Side-chain replacements in a minibinder against a CopG family ribbon-helix-helix protein

The target, a CopG family ribbon-helix-helix protein from Eubacteriales: MSKTERIALRLSPEELANLEQAAALSGMSRSNYLRMLIRGYLPRRTPPEPFQEAIKELRDISGNMAQIAGTAQVQGAIDAQKYSTTVQRLFAEILTLERAAMLPEKI

The starting binder, 93 residues long: DDDDEDEFKYIKFLIEVAIEYLEERLEEAPDDDSGFREILRLIITILKNLLKVIVAIASGDDDDDDIDDELEKQIEDIFEKVIKVIAKLISSD

The two are predicted to dock like this:
Amino acid sequence: MSKTERIALRLSPEELANLEQAAALSGMSRSNYLRMLIRGYLPRRTPPEPFQEAIKELRDISGNMAQIAGTAQVQGAIDAQKYSTTVQRLFAEILTLERAAMLPEKI
Amino acid sequence: DDDDEDEFKYIKFLIEVAIEYLEERLEEAPDDDSGFREILRLIITILKNLLKVIVAIASGDDDDDDIDDELEKQIEDIFEKVIKVIAKLISSD
Repeated sequence: MSKTERIALRLSPEELANLEQAAALSGMSRSNYLRMLIRGYLPRRTPPEPFQEAIKELRDISGNMAQIAGTAQVQGAIDAQKYSTTVQRLFAEILTLERAAMLPEKI
Repeated sequence: DDDDEDEFKYIKFLIEVAIEYLEERLEEAPDDDSGFREILRLIITILKNLLKVIVAIASGDDDDDDIDDELEKQIEDIFEKVIKVIAKLISSD
């Protein structure tokens, strides 16, 4: 989107602190945070609680996988079709999550 | 022999493509969307460790068929748990 217009705002120290905190918690610049609000979107401030729970579970799973990968004598047979299907399912789920997470919710 | 080599090459290729795709998504995601980026990083780490296992199997001695079944079950369980976590997250959103 073309950004050709400029405005200037005066804020109280409290208003500036609140804006800086909200933008930082949402992981964006002050300008971008304001633009999303003007468009009627409420930027996410922290990961939603389901995301926090998913991150905790994935950290545990990642540790288990790292243990398996770190085993000095890794042996195994590979069922290529089973892994191909599982990887494709994972891709589909990640794409769905990306679409849901990357688009700001409309207020 | 030849069939096993072809399946290894196919799996290795799929995992490498998956990692590359997810790394591109991670680079394109806003630096400040930490929840989604952290999930991507964790999944990429899981896939990279899977790739290490696949490569180790291809480089190892193939004489021990019983151990192969246990390792395969462990990896399947890990992936089913990952998919379940993501599916639950999507349904919550």

The site lay in the C-terminal half of the target, a mostly helical stretch beginning at P50 and interrupted by a loop from V74 to D79. The binder had three helices joined by acidic loops, and at the outset it could not be placed on the target with confidence. All structures and outcomes here were computed, and none was confirmed by experiment. Each design made one replacement in the template, meaning the best design up to that point, and was compared with it.

L89V, in the binder's third helix, was predicted to be neutral. Valine kept the position hydrophobic while shortening the side chain and adding a branch next to the backbone. Neither version had a dependable placement on the target, and the starting sequence remained the template.

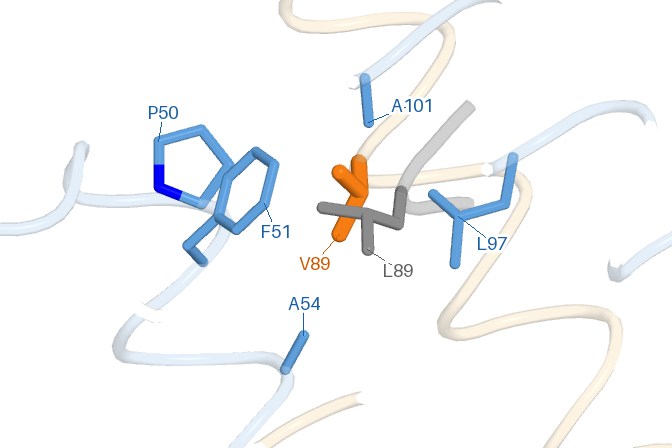
L89V with target P50, F51, A54, L97 and A101; in the close-ups the old side chain is gray, the new one orange and the target's residues blue. Only one of the repeated predictions is pictured each time, with dashes for its possible hydrogen bonds; some don't hold up in repeat predictions, and the text doesn't count them.

A18W, in the first helix, was expected to leave affinity unchanged. Going from a methyl group to an indole ring offered much more hydrophobic surface, but the binding arrangement stayed unresolved, so there was no telling whether the ring could reach the target.

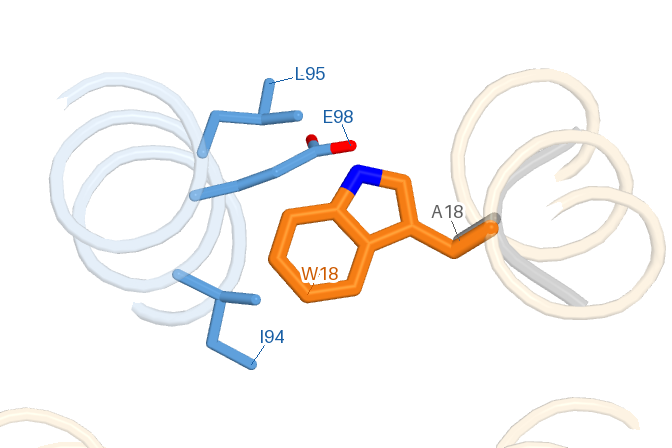
A18W with target I94, L95 and E98, the old binder laid onto the new pose.

For E76S, the prediction was neutral. It removed a negative charge from the third helix and left a short hydroxyl side chain. No target partner could be reliably assigned to either residue.

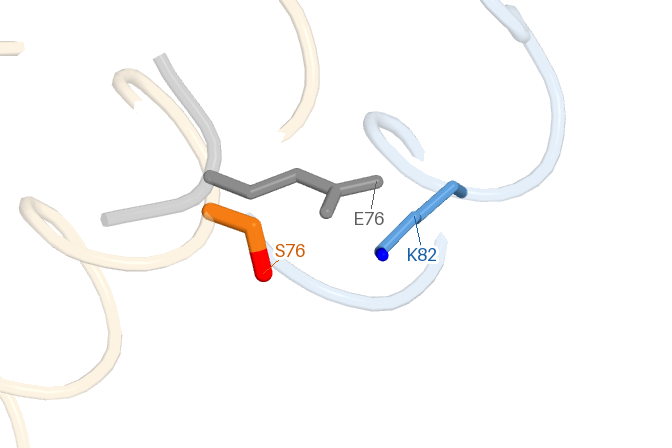
E76S shown with target K82.

I75Y, also in the third helix, was predicted to be deleterious. A compact, branched aliphatic side chain gave way to a larger aromatic one with a polar tip. The pose was uncertain before and after, so contacts could not explain the decline. Isoleucine was retained.

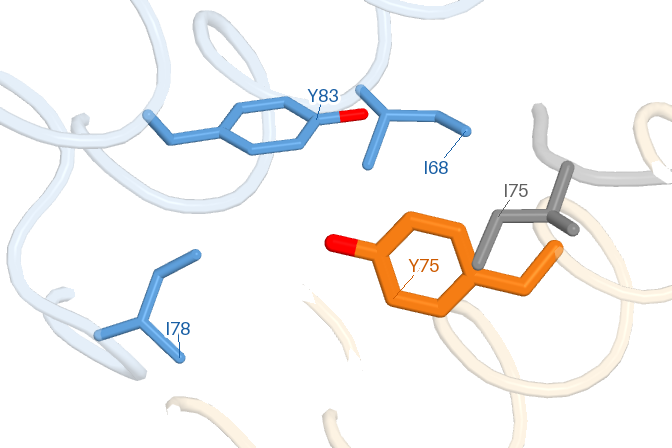
I75Y with target I68, I78 and Y83, the old binder laid onto the new pose.

V85R was expected to make no real difference to affinity. Chemically the step was considerable, from a small hydrophobic residue on the third helix to a long, positively charged one. The binder still lacked a settled position, so this was weak evidence that an established interface would tolerate arginine there.

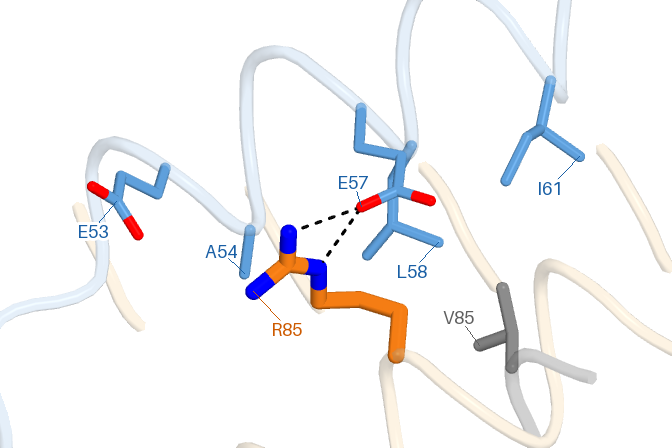
V85R with target E53, A54, E57, L58 and I61.

A56S, in the second helix, was predicted to be neutral. Serine added a hydroxyl with little change in size, and the way the binder met the target remained undefined.

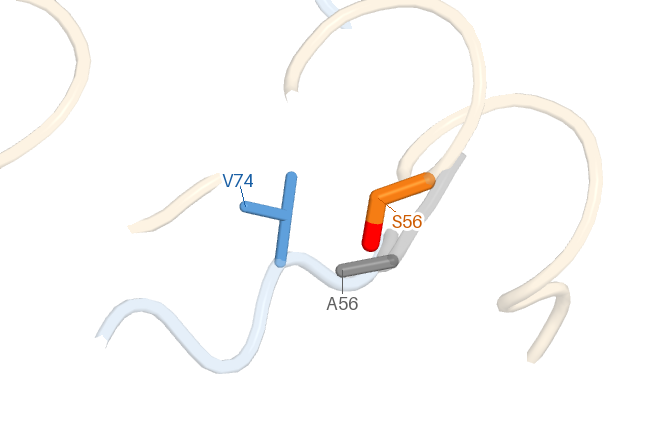
A56S shown with target V74.

With A87K, no appreciable change in affinity was expected. Lysine gave the third helix a flexible, positively charged side chain capable of pairing with an acidic residue, but neither model was certain enough to establish such a pair.

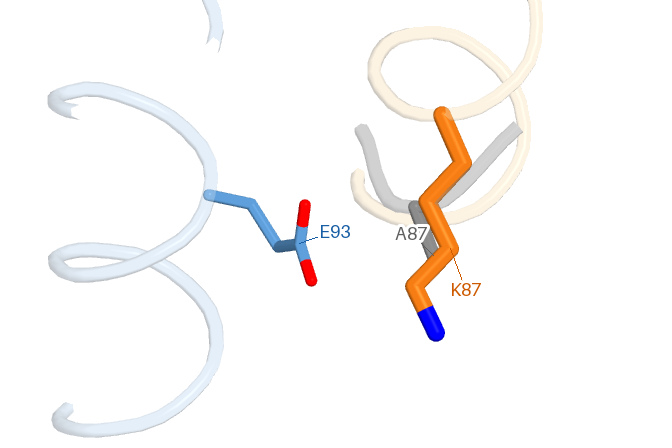
A87K shown with target E93.

D68S was predicted to be neutral. It took one charge out of the aspartate-rich loop leading into the third helix and kept the position small and polar. The loop's contacts could not be determined in either version.

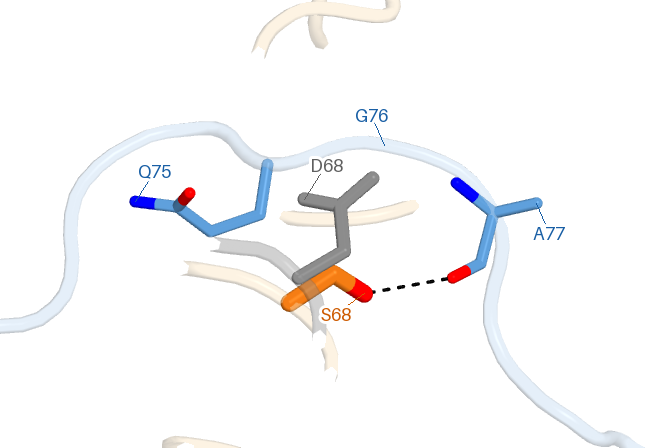
D68S with target Q75, G76 and A77.

The replacement I78L, in the binder's third helix, was expected to have little effect on affinity. It moved the branch point of the side chain while preserving its size and hydrophobicity. The placement stayed unreliable, and the starting sequence was still the template.

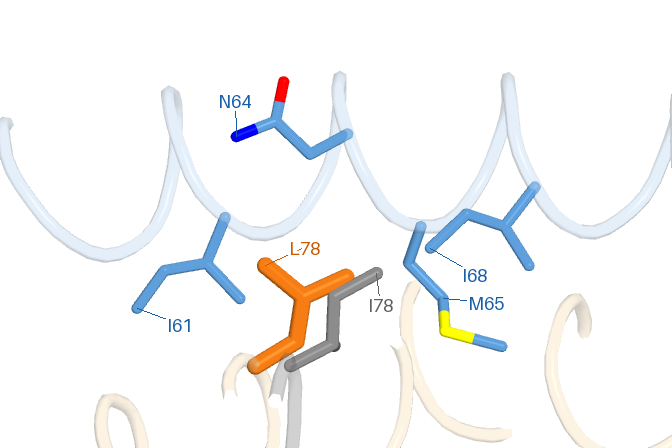
Binder I78L with target I61, N64, M65 and I68.

D33K, in the loop between the first and second helices, was expected to enhance affinity. Where the aspartate design had no trustworthy pose, this one had a defined arrangement, with K33 resting against target G27 and forming a hydrogen bond to target T46. Lysine's longer reach and hydrogen-bond donor may have helped, as may the reversal of a charge in a very acidic loop. The contacts could not distinguish these explanations. The D33K design became the template.

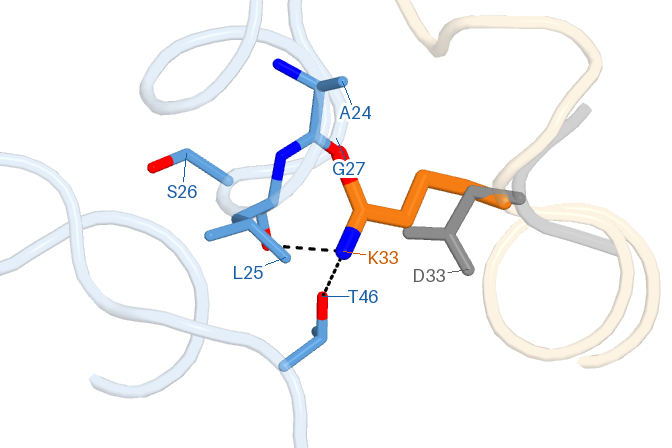
D33K with target A24, L25, S26, G27 and T46, the old binder laid onto the new pose.

L42F, in the second helix, was predicted to be neutral. Leucine had lain against target I55, L58 and R59, and phenylalanine met the same residues, suggesting that this patch had room for a ring but offered no extra reward for it. The salt bridge from binder E38 to target R59 disappeared without an evident net cost. The template kept leucine.

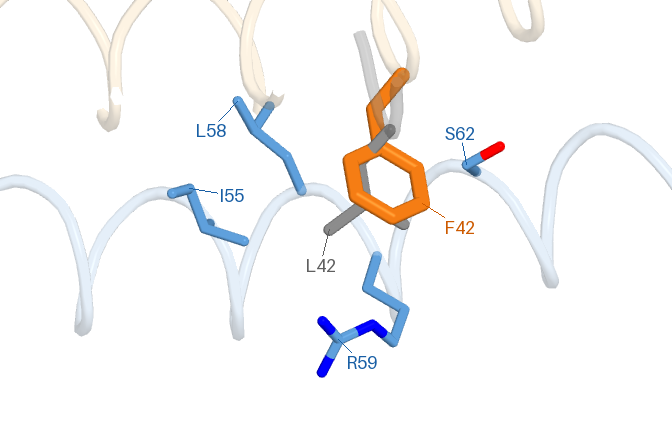
L42F with target I55, L58, R59 and S62.

A deleterious effect was predicted for L22H, in the first helix. Leucine had made a hydrophobic contact with target I94, and with histidine the binder no longer had a well-defined pose. A polar imidazole ring was probably a poor partner for isoleucine, although it might also have disturbed the packing of the binder's own helices. L22 was kept.

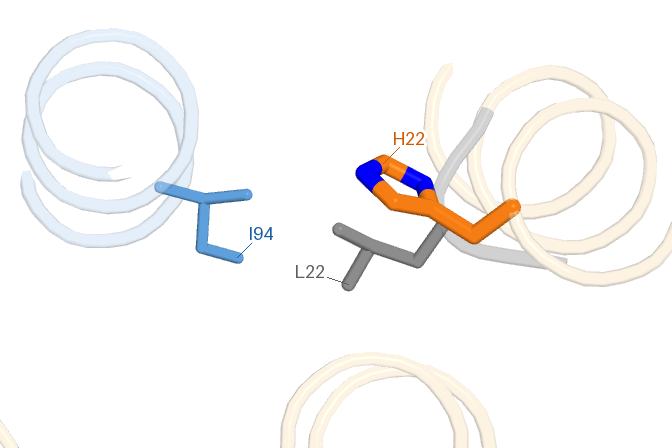
L22H with target I94, the variant laid onto the earlier design's pose.

E38M, in the second helix, was expected to leave affinity about the same. Glutamate had touched target I55 and formed a salt bridge with R59. Methionine preserved the I55 contact and gave up the bridge, while binder K33 gained a contact with target A101. Together with L42F, this suggested that the bridge to R59 was dispensable in this template, which stayed as it was.

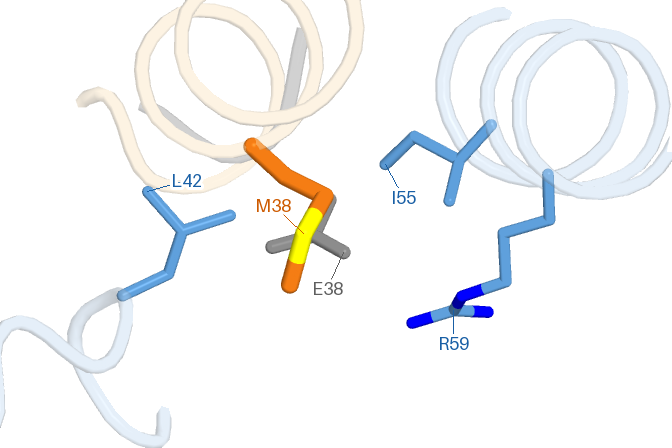
E38M with target L42, I55 and R59, the old binder laid onto the new pose.

I75M was expected to reduce affinity. In the template, isoleucine sat against target I68 and Y83, and with methionine the placement of the binder became uncertain. Tyrosine had also been predicted to be deleterious here, in the starting sequence. Both replacements were longer than isoleucine and lacked its branch near the backbone, so the position seemed to need that compact shape as well as hydrophobicity. I75 stayed.

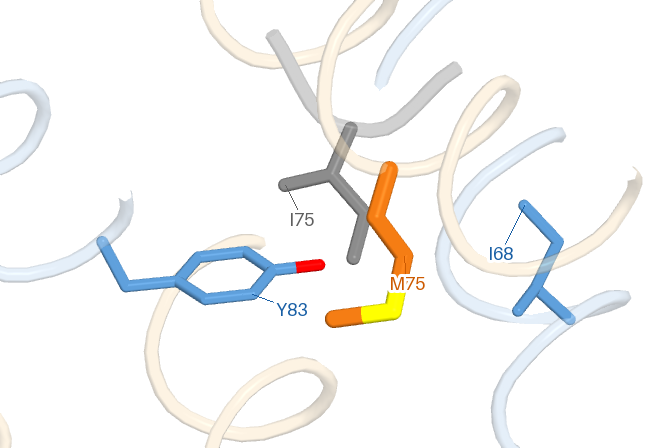
I75M with target I68 and Y83.

F79T, in the third helix, was predicted to be strongly beneficial. Phenylalanine had leaned on target T86 and L90. Threonine kept those partners, added packing against Y83 and formed a hydrogen bond with that tyrosine. The changes extended to the first helix, where binder E7 gained packing and a hydrogen bond with target S84, and binder F8 reached target A80. In exchange, binder F36 lost its contact with target M102, and binder E72 and E76 lost their salt bridges to target K82.

A plausible reading was that removing the bulky ring let the binder seat differently around the target helix carrying Y83, with threonine's methyl group suiting the nonpolar surroundings and its hydroxyl suiting the tyrosine. No other replacement at this position separated the effect of size from that of the hydrogen bond. The design carrying D33K+F79T became the template.

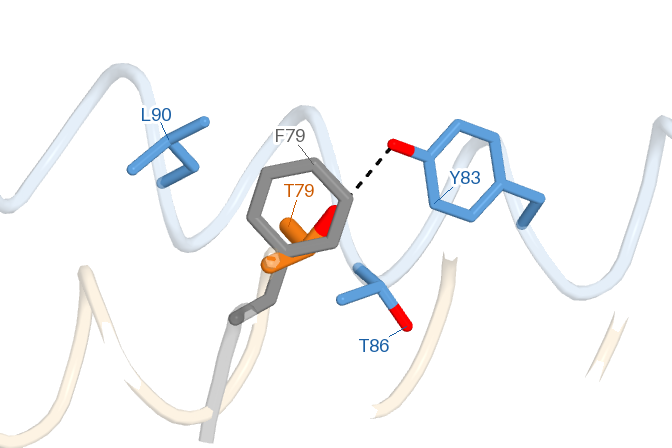
F79T with target Y83, T86 and L90.

E28R, in the first helix, was predicted to be deleterious. Neither glutamate nor arginine made a persistent contact with the target, yet the pose shifted. Binder I11 lost target A80, binder Y21 lost target I94, and the backbone hydrogen bond from binder G35 to target E105 disappeared, while binder K52 gained a contact with target A69. The effect therefore appeared to be indirect, and local contacts did not explain it. An acidic-to-basic change, favorable at position 33, was evidently no general recipe. E28 was retained.

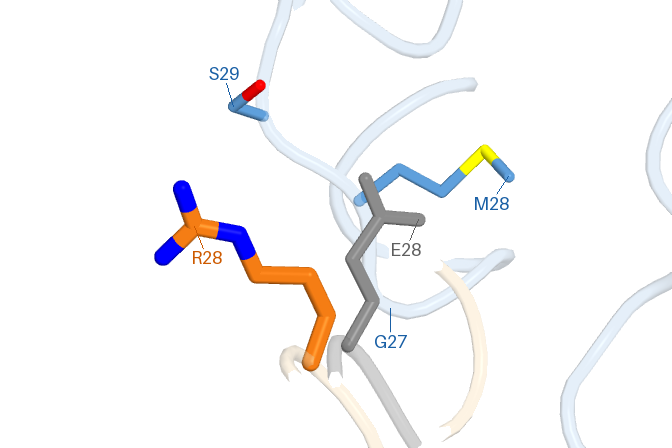
E28R with target G27, M28 and S29, the old binder laid onto the new pose.

The predicted effect of D32Y, in the loop after the first helix, was neutral. Aspartate only grazed target E105, and tyrosine did no more. The position was probably too peripheral for either the lost charge or the added ring to matter, and the template was unchanged.

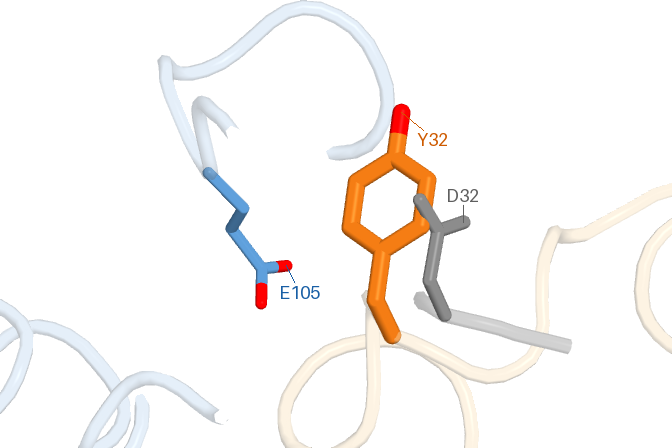
D32Y shown with target E105.

L50I, in the second helix, was expected to reduce affinity sharply. Leucine had rested against target M65, and isoleucine touched both M65 and Y83. Along the first helix, binder Y10 and L14 picked up target S84, and binder R25 formed a salt bridge with target E98. However, the contacts that had arrived with F79T were lost: binder E7 no longer packed against or hydrogen-bonded to target S84, and binder F8 left target A80.

Moving the branch closer to the backbone may have crowded the region around target M65 and Y83 and altered how the first helix lay. The new contacts did not compensate, showing that even an exchange between isomers could be costly in the model. Leucine was kept.

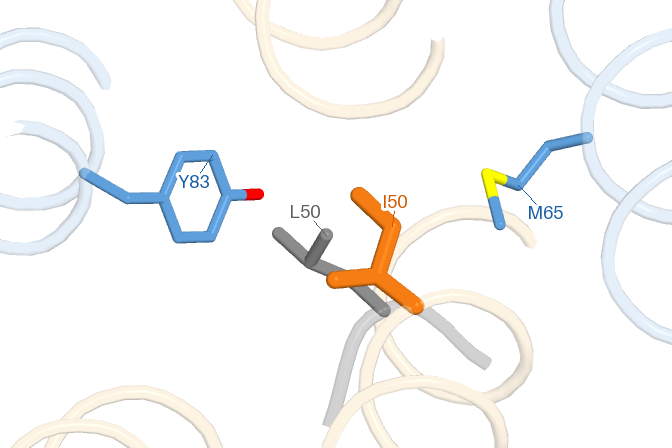
L50I with target M65 and Y83.

D68N, in the loop before the third helix, was predicted to be neutral. Aspartate had formed a backbone-to-backbone hydrogen bond with target A77, whereas asparagine only brushed Q75, G76 and A77. The salt bridge between binder K88 and target E53 was also lost. Neither interaction seemed essential, and the result was consistent with the neutral prediction for D68S. The template was unchanged.

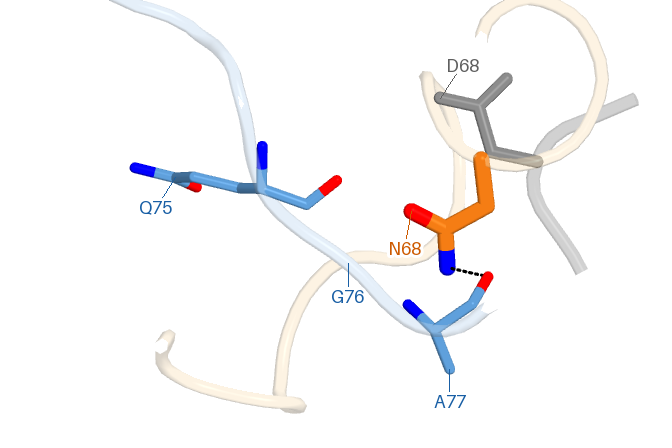
D68N with target Q75, G76 and A77.

The best design overall was D33K+F79T. It had a confidently modelled interface and was expected to have much higher affinity than the starting binder.

Its sequence: DDDDEDEFKYIKFLIEVAIEYLEERLEEAPDDKSGFREILRLIITILKNLLKVIVAIASGDDDDDDIDDELEKQIEDITEKVIKVIAKLISSD

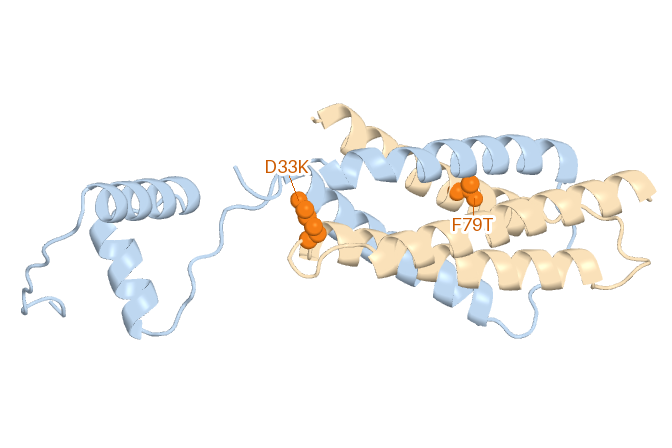
The whole final complex, with the target in pale blue, the binder in pale orange and the side chains that differ from the start as orange spheres.

The predictions favored a broad, largely hydrophobic interface drawing on all three binder helices. On the first, I11, L14, V17, A18, Y21 and L22 covered the target surface running from A80 through V87 and F91 to I94 and L95, with E7 hydrogen-bonded to target S84. On the second, I39, L42, I46, L50 and V53 followed the target helix from F51 to A69. The third contributed I75, I78, T79, V82, I83, V85, I86, L89 and I90, reaching both of these target helices. Many of these positions were never varied, and the neutral results at 18, 78, 85 and 89 came before the pose was defined, so they did not establish that those positions were free to change.

The clearest preferences lay around target M65 and Y83. There the predictions favored threonine over phenylalanine at binder position 79, small and able to hydrogen-bond, along with isoleucine at 75 and leucine at 50. They also favored leucine at 22, against target I94, and lysine at 33, although K33 was not among the contacts of the final model and its role remained uncertain. Position 42 accepted either an aliphatic or an aromatic side chain, while the tested changes at 32, 38 and 68 mattered little, and several salt bridges appeared expendable. The changes the predictions argued against were isoleucine at 50, longer side chains at 75, histidine at 22 and arginine at 28. Overall, they favored hydrophobic side chains of closely matched shape, with a small polar residue beside target Y83.